# A nanobody against a DUF3828 domain-containing protein

The target is a DUF3828 domain-containing protein from Enterobacterales.

Target sequence: MRRLFLIAMIFTPLAHAEITAQQQAVKFYNWYIQQAADLKNPLASPNLSRYVESNTYSSLMKAYKADEIDVDYFTKVQNFDDKDWLQHISADKVITDPVCTNVYMTFGQADKKHVSTCFVKEKGEWKIRSVTDIQ

Starting nanobody, numbered sequentially along the chain: QVQLQESGGGLVQPGGSLRLSCAASGSIFRILIMGWYRQAPGKQREQVATIFIGGSTNYADSVKGRFTISRDNAKNTVYLQMNSLKPEDTAVYYCNAFGVLPSGEFENSWGQGTQVTVSS

Backbone model:
Amino acid sequence: MRRLFLIAMIFTPLAHAEITAQQQAVKFYNWYIQQAADLKNPLASPNLSRYVESNTYSSLMKAYKADEIDVDYFTKVQNFDDKDWLQHISADKVITDPVCTNVYMTFGQADKKHVSTCFVKEKGEWKIRSVTDIQ
Amino acid sequence: QVQLQESGGGLVQPGGSLRLSCAASGSIFRILIMGWYRQAPGKQREQVATIFIGGSTNYADSVKGRFTISRDNAKNTVYLQMNSLKPEDTAVYYCNAFGVLPSGEFENSWGQGTQVTVSS
């Protein structure tokens, strides 16, 4: 009879309810790039702190207040095509090391931009600790 | 709410092929990621293949070259073409969709699963 249905509900008790670092990365960049498309400053948004690890957030806000941000922290470019990027966000691979869960991101179609976004768990949620320019 | 309906599972001999389909329906604004995961008895669910909003794909090493994920955006449907099937591919295959609802909230939706059995 249907004992298979009961077993399937037991095999993934808690972990399948959480989003992955890959999903969180795509969620963040969709929001971030959409802010730019809407002519909003995501660094001024209270929502940014929901995505960014608290020490990194504090440091970023200090740099922002001091007008010391030269290149966008999260995309590592000065400018980007927000319409193209919104339609071409991908998380190509995930590499975990002792410090980070690193999500390798690609933006855009014709002129692709690559970054590695370091995620850590803070209070059970994936938060951005750092972003590394790959090219 | 987003509903996912899987089809295409079944019993196949080693070396055979199957094509899984997953149709997403309901109130969704933008699907950012769709994909296939699988779970064999006694193992954790693992990613098999994902496809992103722009068509970029990602595969588990164990299926590269044998499986192909594709998407029909007009139908909000994702497919998994599975060739050269091995007994090790035996599992329940789950469809997943991650996206934005009309409310602006994110949703992570799972299908109920379809059984794939590769056995001689």
């Amino acid at each position: 009879m249907r004992r298979l249905f009961l077993i399937a509900m037991i095999f993934t008790p808690l972990a399948h309810a959480e989003i992955t670092a890959q999903q969180q990365a795509v969620k963040f960049y969709n929001w971030y790039i959409q802010q730019a498309a809407d002519l909003k400053n995501p660094l001024a948004s209270p929502n940014l702190s929901r995505y960014v690890e608290s020490n990194t957030y504090s440091s970023l806000m200090k740099a922002y207040k001091a007008d010391e941000i030269d290149v966008d922290y999260f995309t590592k470019v000065q400018n980007f095509d927000d319409k193209d990027w919104l339609q071409h966000i991908s998380a190509d691979k995930v590499i975990t090391d002792p410090v980070c869960t690193n999500v390798y991101m690609t933006f855009g179609q014709a002129d692709k931009k690559h970054v590695s976004t370091c995620f850590v768990k803070e209070k059970g949620e994936w938060k951005i600790r750092s972003v590394t320019d790959i090219q | 709410q987003v509903q996912l309906q899987e089809s295409g599972g079944g019993l196949v001999q080693p070396g055979g092929s199957l094509r899984l389909s997953c149709a997403a329906s309901g109130s969704i604004f933008r699907i950012l990621i769709m994909g296939w995961y699988r779970q064999a008895p006694g193992k954790q669910r693992e990613q098999v293949a994902t496809i992103f909003i722009g068509g970029s794909t990602n595969y588990a090493d164990s299926v590269k070259g044998r499986f192909t994920i594709s998407r029909d955006n007009a139908k909000n449907t994702v497919y998994l073409q599975m060739n050269s099937l091995k007994p090790e591919d035996t599992a329940v295959y789950y469809c997943n969709a991650f996206g934005v609802l009309p409310s602006g909230e994110f949703e992570n939706s799972w299908g109920q699963g379809t059984q794939v059995t590769v056995s001689s």

Nothing here is measured: every structure and every effect on binding is a model's prediction.

## Loop contacts with the target's helices and strand

The predicted binding verdict for Leu32Asn, in the binder's CDR1, is that it worsens on the starting design. Leu32 lies against Val26 and Asn30 on a target helix, whereas the shorter, polar asparagine reaches only Val26. The binder's Phe106 picks up a contact with Asn30, but in this pose that apparently does not make up for the leucine's wider reach. The start remains the working design.

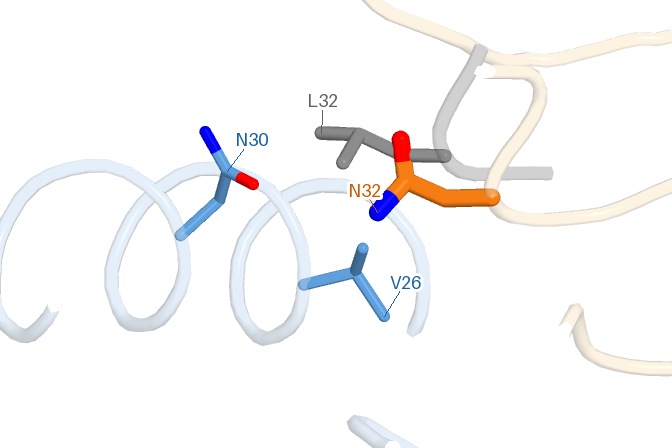
Leu32Asn near the target's Val26 and Asn30, with the old side chain in gray, the new one in orange and target residues in blue. These views use one predicted model apiece and draw its polar contacts as dashes; the description keeps to bonds found in a majority of the models.

In the model, Asn58Glu in CDR2 appears to compromise binding. Asn58 hydrogen-bonds to the backbone of the target's strand at Ala91 and Asp92, while glutamate bonds to the target's Gln22 instead. The binder's Ser56 gains a bond to Ser90, and its Arg30 loses one to the Leu86 backbone. An amide can both donate and accept hydrogen bonds, so it probably suits a strand backbone better than a carboxylate, which only accepts.

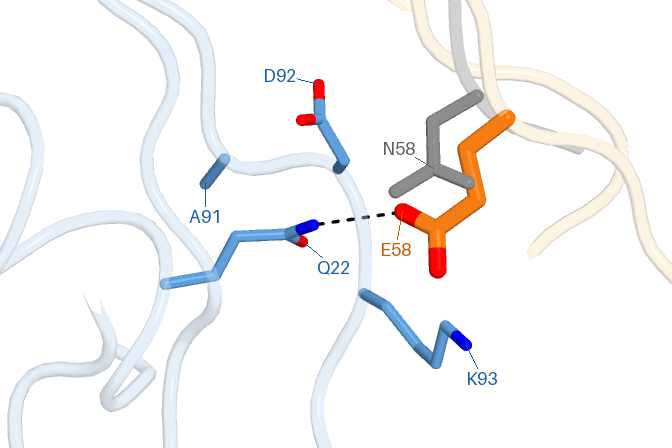
Asn58Glu with the target's Gln22, Ala91, Asp92 and Lys93.

The expected effect on affinity of Leu32Pro with Phe106Leu is strongly detrimental. In the working design, Leu32 covers the target's Val26 and Asn30, and Phe106 in CDR3 rests against its Lys27. The variant cannot be placed reliably, so there are no new contacts to read. Proline may distort CDR1, and leucine offers less surface than a phenyl ring, but the two effects cannot be separated.

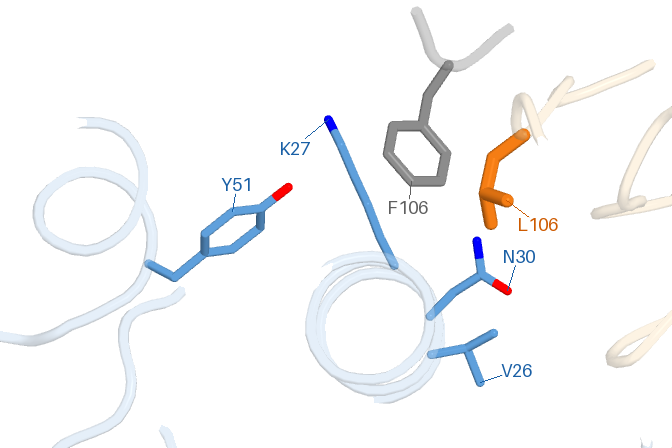
Phe106Leu with the target's Val26, Lys27, Asn30 and Tyr51.

The predicted affinity of the Leu32Lys, Phe106Leu variant comes out far behind the working design. The same helix contacts are at stake, and again no dependable pose emerges. Lysine would bring a charge to the target's nonpolar Val26. Both this design and the previous one contain Phe106Leu, which makes it a suspect, although it is never tried alone.

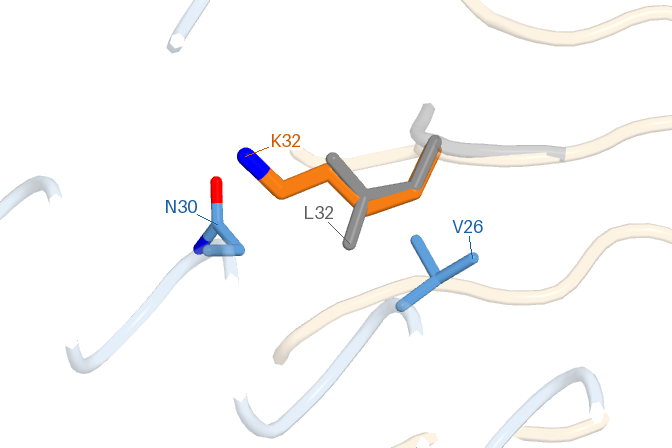
Leu32Lys, laid onto the earlier design's pose, with the target's Val26 and Asn30.

For Phe52His with Phe98Leu, the computed verdict is much poorer binding. Phe52 in CDR2 spans the target's helix (Gln22, Val26) and strand (Ser90, Ala91), while Phe98 in CDR3 lies over its Gln23 and Lys27. The model cannot settle on an arrangement for the variant. Making one ring more polar while removing the other may give up too much nonpolar contact at once.

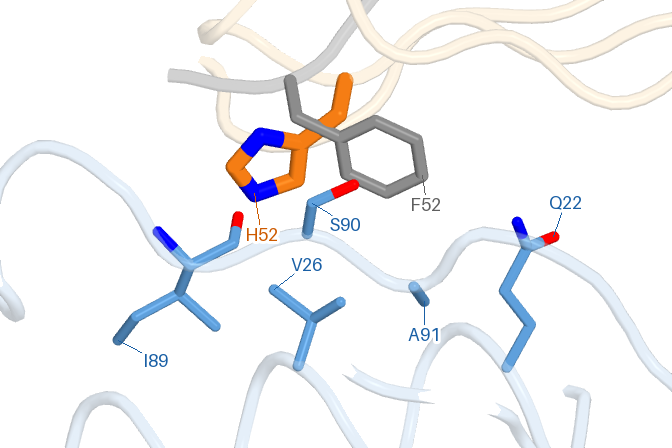
Phe52His with the target's Gln22, Val26, Ile89, Ser90 and Ala91.

Ile33Asn with Gly54Lys appears, by prediction, to compromise binding severely. Ile33 in CDR1 sits against the target's Gln23 and Val26, and Gly54 in CDR2 makes a backbone-to-backbone hydrogen bond with its Gln87. Neither replacement keeps a lasting contact. The binder shifts, picking up the target's Thr20 and Gln22 but losing the hydrogen bonds of its own Arg30 and the contact between Leu32 and Val26. Lost hydrophobic surface at 33 or added bulk at 54 could be responsible.

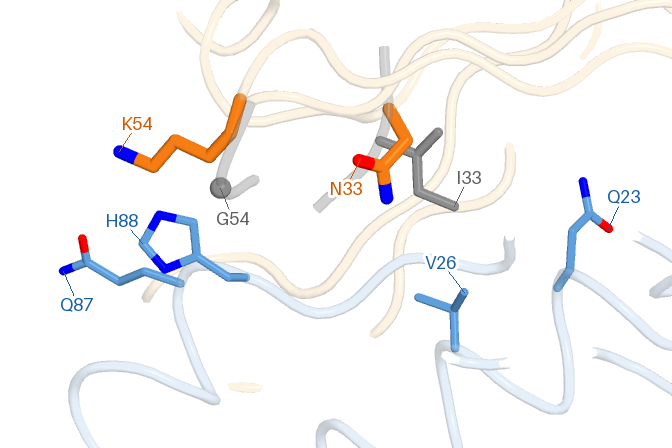
Gly54Lys and Ile33Asn with the target's Gln23, Val26, Gln87 and His88.

## CDR3 along the helix and CDR2 at the strand

The expected effect on affinity of Phe52Pro with Gly104Arg is beneficial. Proline keeps only the target's Ala91 from the broad patch that Phe52 covered. In CDR3, Gly104 had no lasting contact, but arginine lies along the target's Gln34 and forms a salt bridge with Asp38.

The pose shifts as well. The binder's Ile33 and Thr50 now reach the target's Gln22, and Ser56 meets Asp92, while Leu32 leaves Asn30 and Asn108 loses its bond to Gln23. The salt bridge is an attractive explanation, but the compact proline may also let the binder reseat, so the credit belongs to the pair. Both substitutions enter the working design.

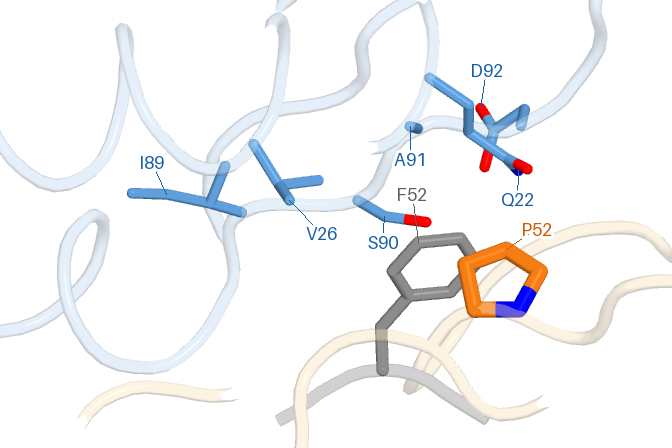
Phe52Pro with the target's Gln22, Val26 and Ile89 to Asp92.

Set against this new working design, the predicted affinity of Asn96Leu comes out far behind. Asn96 in CDR3 hydrogen-bonds to the target's Gln23, which leucine's side chain cannot do, and the leucine finds no stable contact. The binder moves, its Asn58 releasing the backbone of Asp92 and Val94 and its Phe98 leaving Val26. This single substitution suggests that the amide pairing helps position the whole interface.

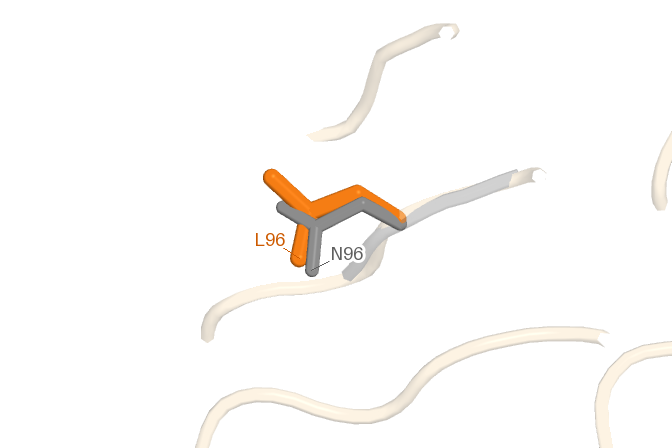
Asn96Leu, with the old binder laid onto the new pose and no target residue near enough to draw.

The modelled verdict for Arg104Glu with Asn108Val is that binding worsens greatly. Arginine's contact with the target's Gln34 and its salt bridge to Asp38 disappear, and in the shifted pose glutamate only grazes Lys27, Trp31, Gln35 and Asn47. Asn108 was only brushing the target's Ile19 and Gln23, and valine holds no contact. Reversing the charge opposite an aspartate is the likelier cause, though it is not isolated.

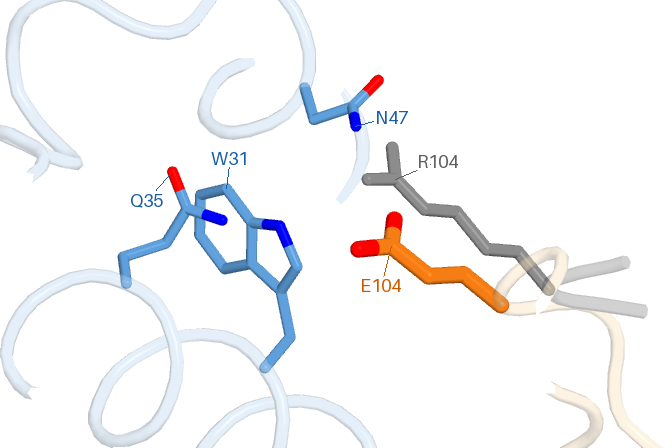
Arg104Glu, with the old binder laid onto the new pose, near the target's Trp31, Gln35 and Asn47.

In the model, Ile53Pro in CDR2 appears to weaken binding. Ile53 only skims the target's Ile89 and Ser90, and proline has no persistent contact. Yet the pose shifts: the binder's Leu32 and Ile33 come off Val26, and Ile33 off Gln23, despite new contacts with Lys93 and Asn30 elsewhere. A second proline directly after Pro52 probably constrains the loop in an unhelpful shape.

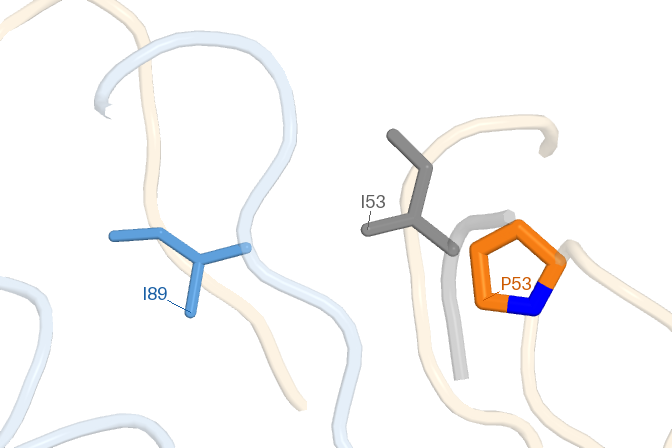
Ile53Pro beside the target's Ile89.

The expected effect on affinity of Phe98Tyr with Phe106Ser is detrimental. Together, these CDR3 rings cover the target helix, Phe98 at Gln23, Val26 and Lys27, and Phe106 at Lys27 and Asn30. The variant adopts a different pose in which neither new residue stays in contact. Tyrosine adds a hydroxyl that needs room and a partner, while serine removes a ring altogether; either might unseat the loop.

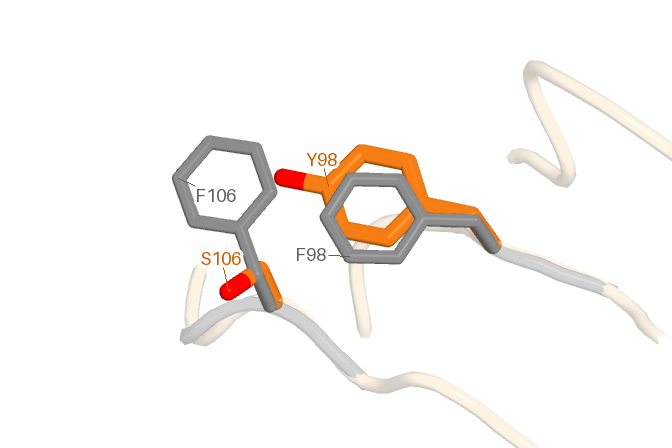
Phe98Tyr and Phe106Ser, with the old binder laid onto the new pose and no target residue near enough to draw.

## CDR2 and the target's Ser90 to Val94

The predicted affinity of the Pro52Leu variant falls far behind the working design. Leucine touches the target's Ser90 as well as the Ala91 that proline touched, and the binder's Arg30 gains a hydrogen bond to Gln87. Ser56 trades its packing against Asp92 for a hydrogen bond, but Asn58 loses the Val94 backbone and Phe98 loses Val26. More local contact need not help: in this pose, proline's compactness or rigidity seems to preserve the fit elsewhere.

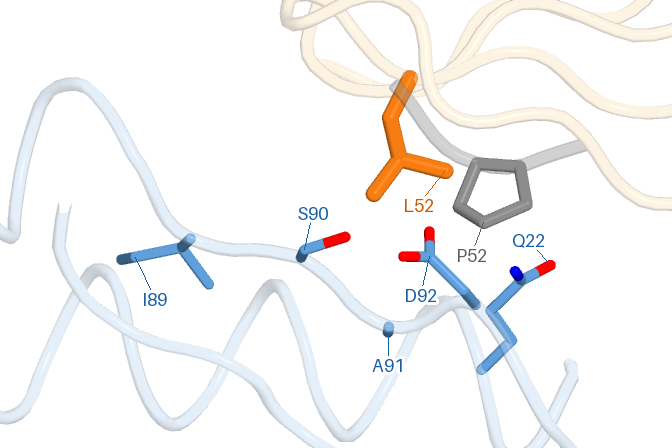
Pro52Leu with the target's Gln22 and Ile89 to Asp92.

For Ser56Arg with Asn108Arg, the computed verdict is much weaker binding. Ser56 sits against the target's Asp92, and Asn108 lies at the fringe near its Ile19 and Gln23. Arginine could in principle pair with Asp92, but the variant yields no trustworthy pose. Crowding or repulsion from the target's Lys93 is conceivable, though there are no contacts to test either idea.

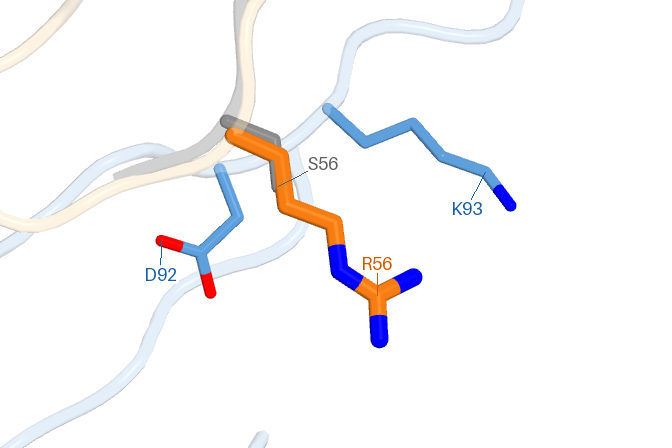
Ser56Arg with the target's Asp92 and Lys93.

Gly55Ala appears, by prediction, to compromise binding. Gly55 makes only glancing contact with the target's Ser90 and Asp92, and alanine makes none that lasts. The contacts explain little here. Glycine can adopt backbone angles that are costly for alanine, and the CDR2 turn may need that freedom.

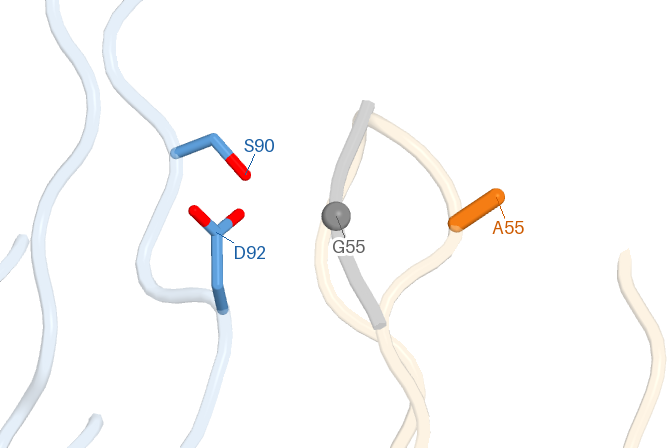
Gly55Ala with the target's Ser90 and Asp92.

The expected effect on affinity of Ile33Met with Pro52Glu is unfavorable. Methionine retains isoleucine's contacts with the target's Gln22, Gln23 and Val26. Glutamate reaches further than proline, touching Ser90 and Ala91 and hydrogen-bonding to Gln22 and the Ala91 backbone. The binder gains other contacts with Asn30, Gln34 and Gln87, yet its Ser56 leaves Asp92, Asn58 leaves Val94 and Phe106 leaves Asn30. The loss at Val94 echoes Pro52Leu and points to position 52, although methionine may contribute.

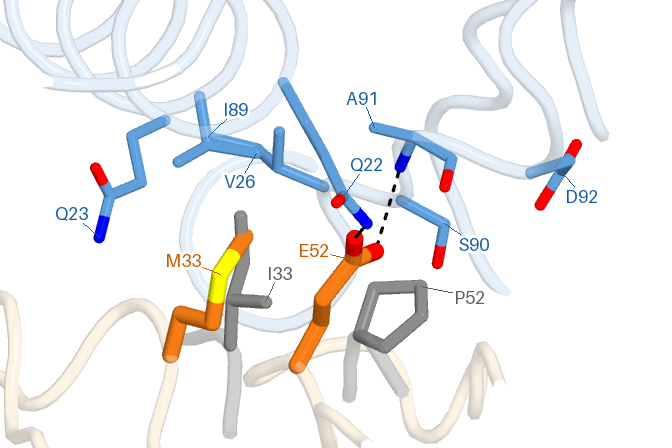
Pro52Glu and Ile33Met with the target's Gln22, Gln23, Val26 and Ile89 to Asp92.

The predicted affinity of the Pro52Met, Gly55Phe variant comes out far behind the working design. Methionine exchanges proline's contact with the target's Ala91 for Gln22 and Ser90, while the phenyl ring merely brushes Ser90. The binder shifts and gains contacts through Arg30 and Leu32, but its Ile33 and Thr50 lose Gln22 and its Asn58 loses the Asp92 backbone. Added bulk at either position plausibly disturbs how CDR2 meets the strand.

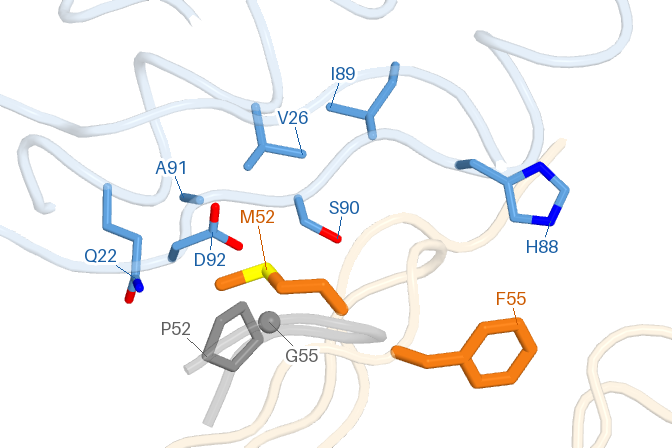
Pro52Met and Gly55Phe with the target's Gln22, Val26 and His88 to Asp92.

## CDR1 and the target's Val26

The predicted binding verdict for Leu32Asn, now alongside Pro52 and Arg104, is a large improvement. Leucine and asparagine both touch the target's Val26, so the visible changes lie elsewhere. The backbones of the binder's Gly54 and Thr57 gain hydrogen bonds to the target's Ser90 and Lys93, and Arg30 settles against Gln87, while Phe98 leaves Val26.

In the starting design, this same substitution cost position 32 its contact with Asn30. Here leucine has already lost that contact, so there is less to give up, and asparagine may let CDR2 seat more closely along the strand. A substitution's value can depend on the pose around it. This one is carried forward.

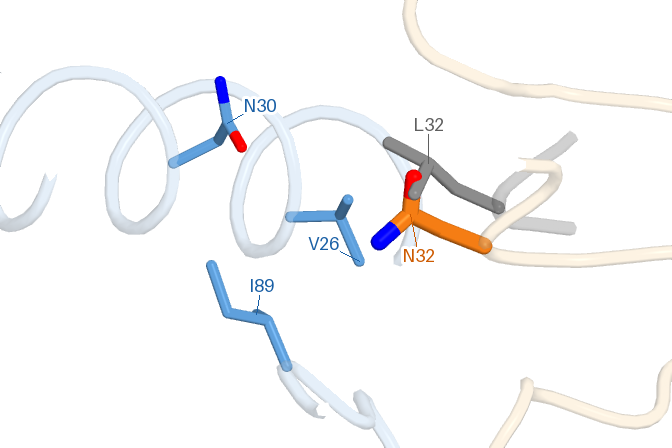
Leu32Asn with the target's Val26, Asn30 and Ile89.

## What the target wants

The best design overall carries Leu32Asn, Phe52Pro and Gly104Arg. It is predicted to bind far better than the start, with a confidently modelled interface.

Final sequence: QVQLQESGGGLVQPGGSLRLSCAASGSIFRINIMGWYRQAPGKQREQVATIPIGGSTNYADSVKGRFTISRDNAKNTVYLQMNSLKPEDTAVYYCNAFGVLPSREFENSWGQGTQVTVSS

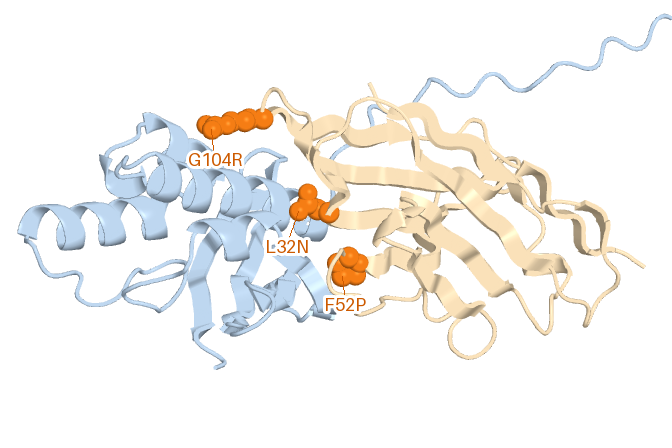
The final complex, with the target in pale blue, the binder in pale orange and side chains that differ from the start as orange spheres.

Along the target's helix, the predictions favor nonpolar cover combined with well-placed polar partners. The binder's Ile33, Phe98 and Phe106 cover the stretch from Gln22 to Asn30, although each is changed only as part of a pair. An amide at binder position 96 pairs with Gln23, Thr50 bonds to Gln22, and Arg30 bonds to Asn30 and the Leu86 backbone. A long, positive side chain at 104 reaches the target's Gln34 and Asp38. Asparagine at 32 is favored only in the design that already has Pro52 and Arg104.

Along the target's strand, from Ser90 to Val94, the predictions favor a compact CDR2 rich in hydrogen bonds: proline at 52, isoleucine at 53, glycines at 54 and 55, serine at 56 and asparagine at 58. They argue against longer replacements for Pro52, proline at 53, a side chain at 55, glutamate at 58 and leucine at 96. With less certainty, because the substitutions come in pairs, they also argue against a negative charge at 104 and against giving up the CDR3 phenylalanines.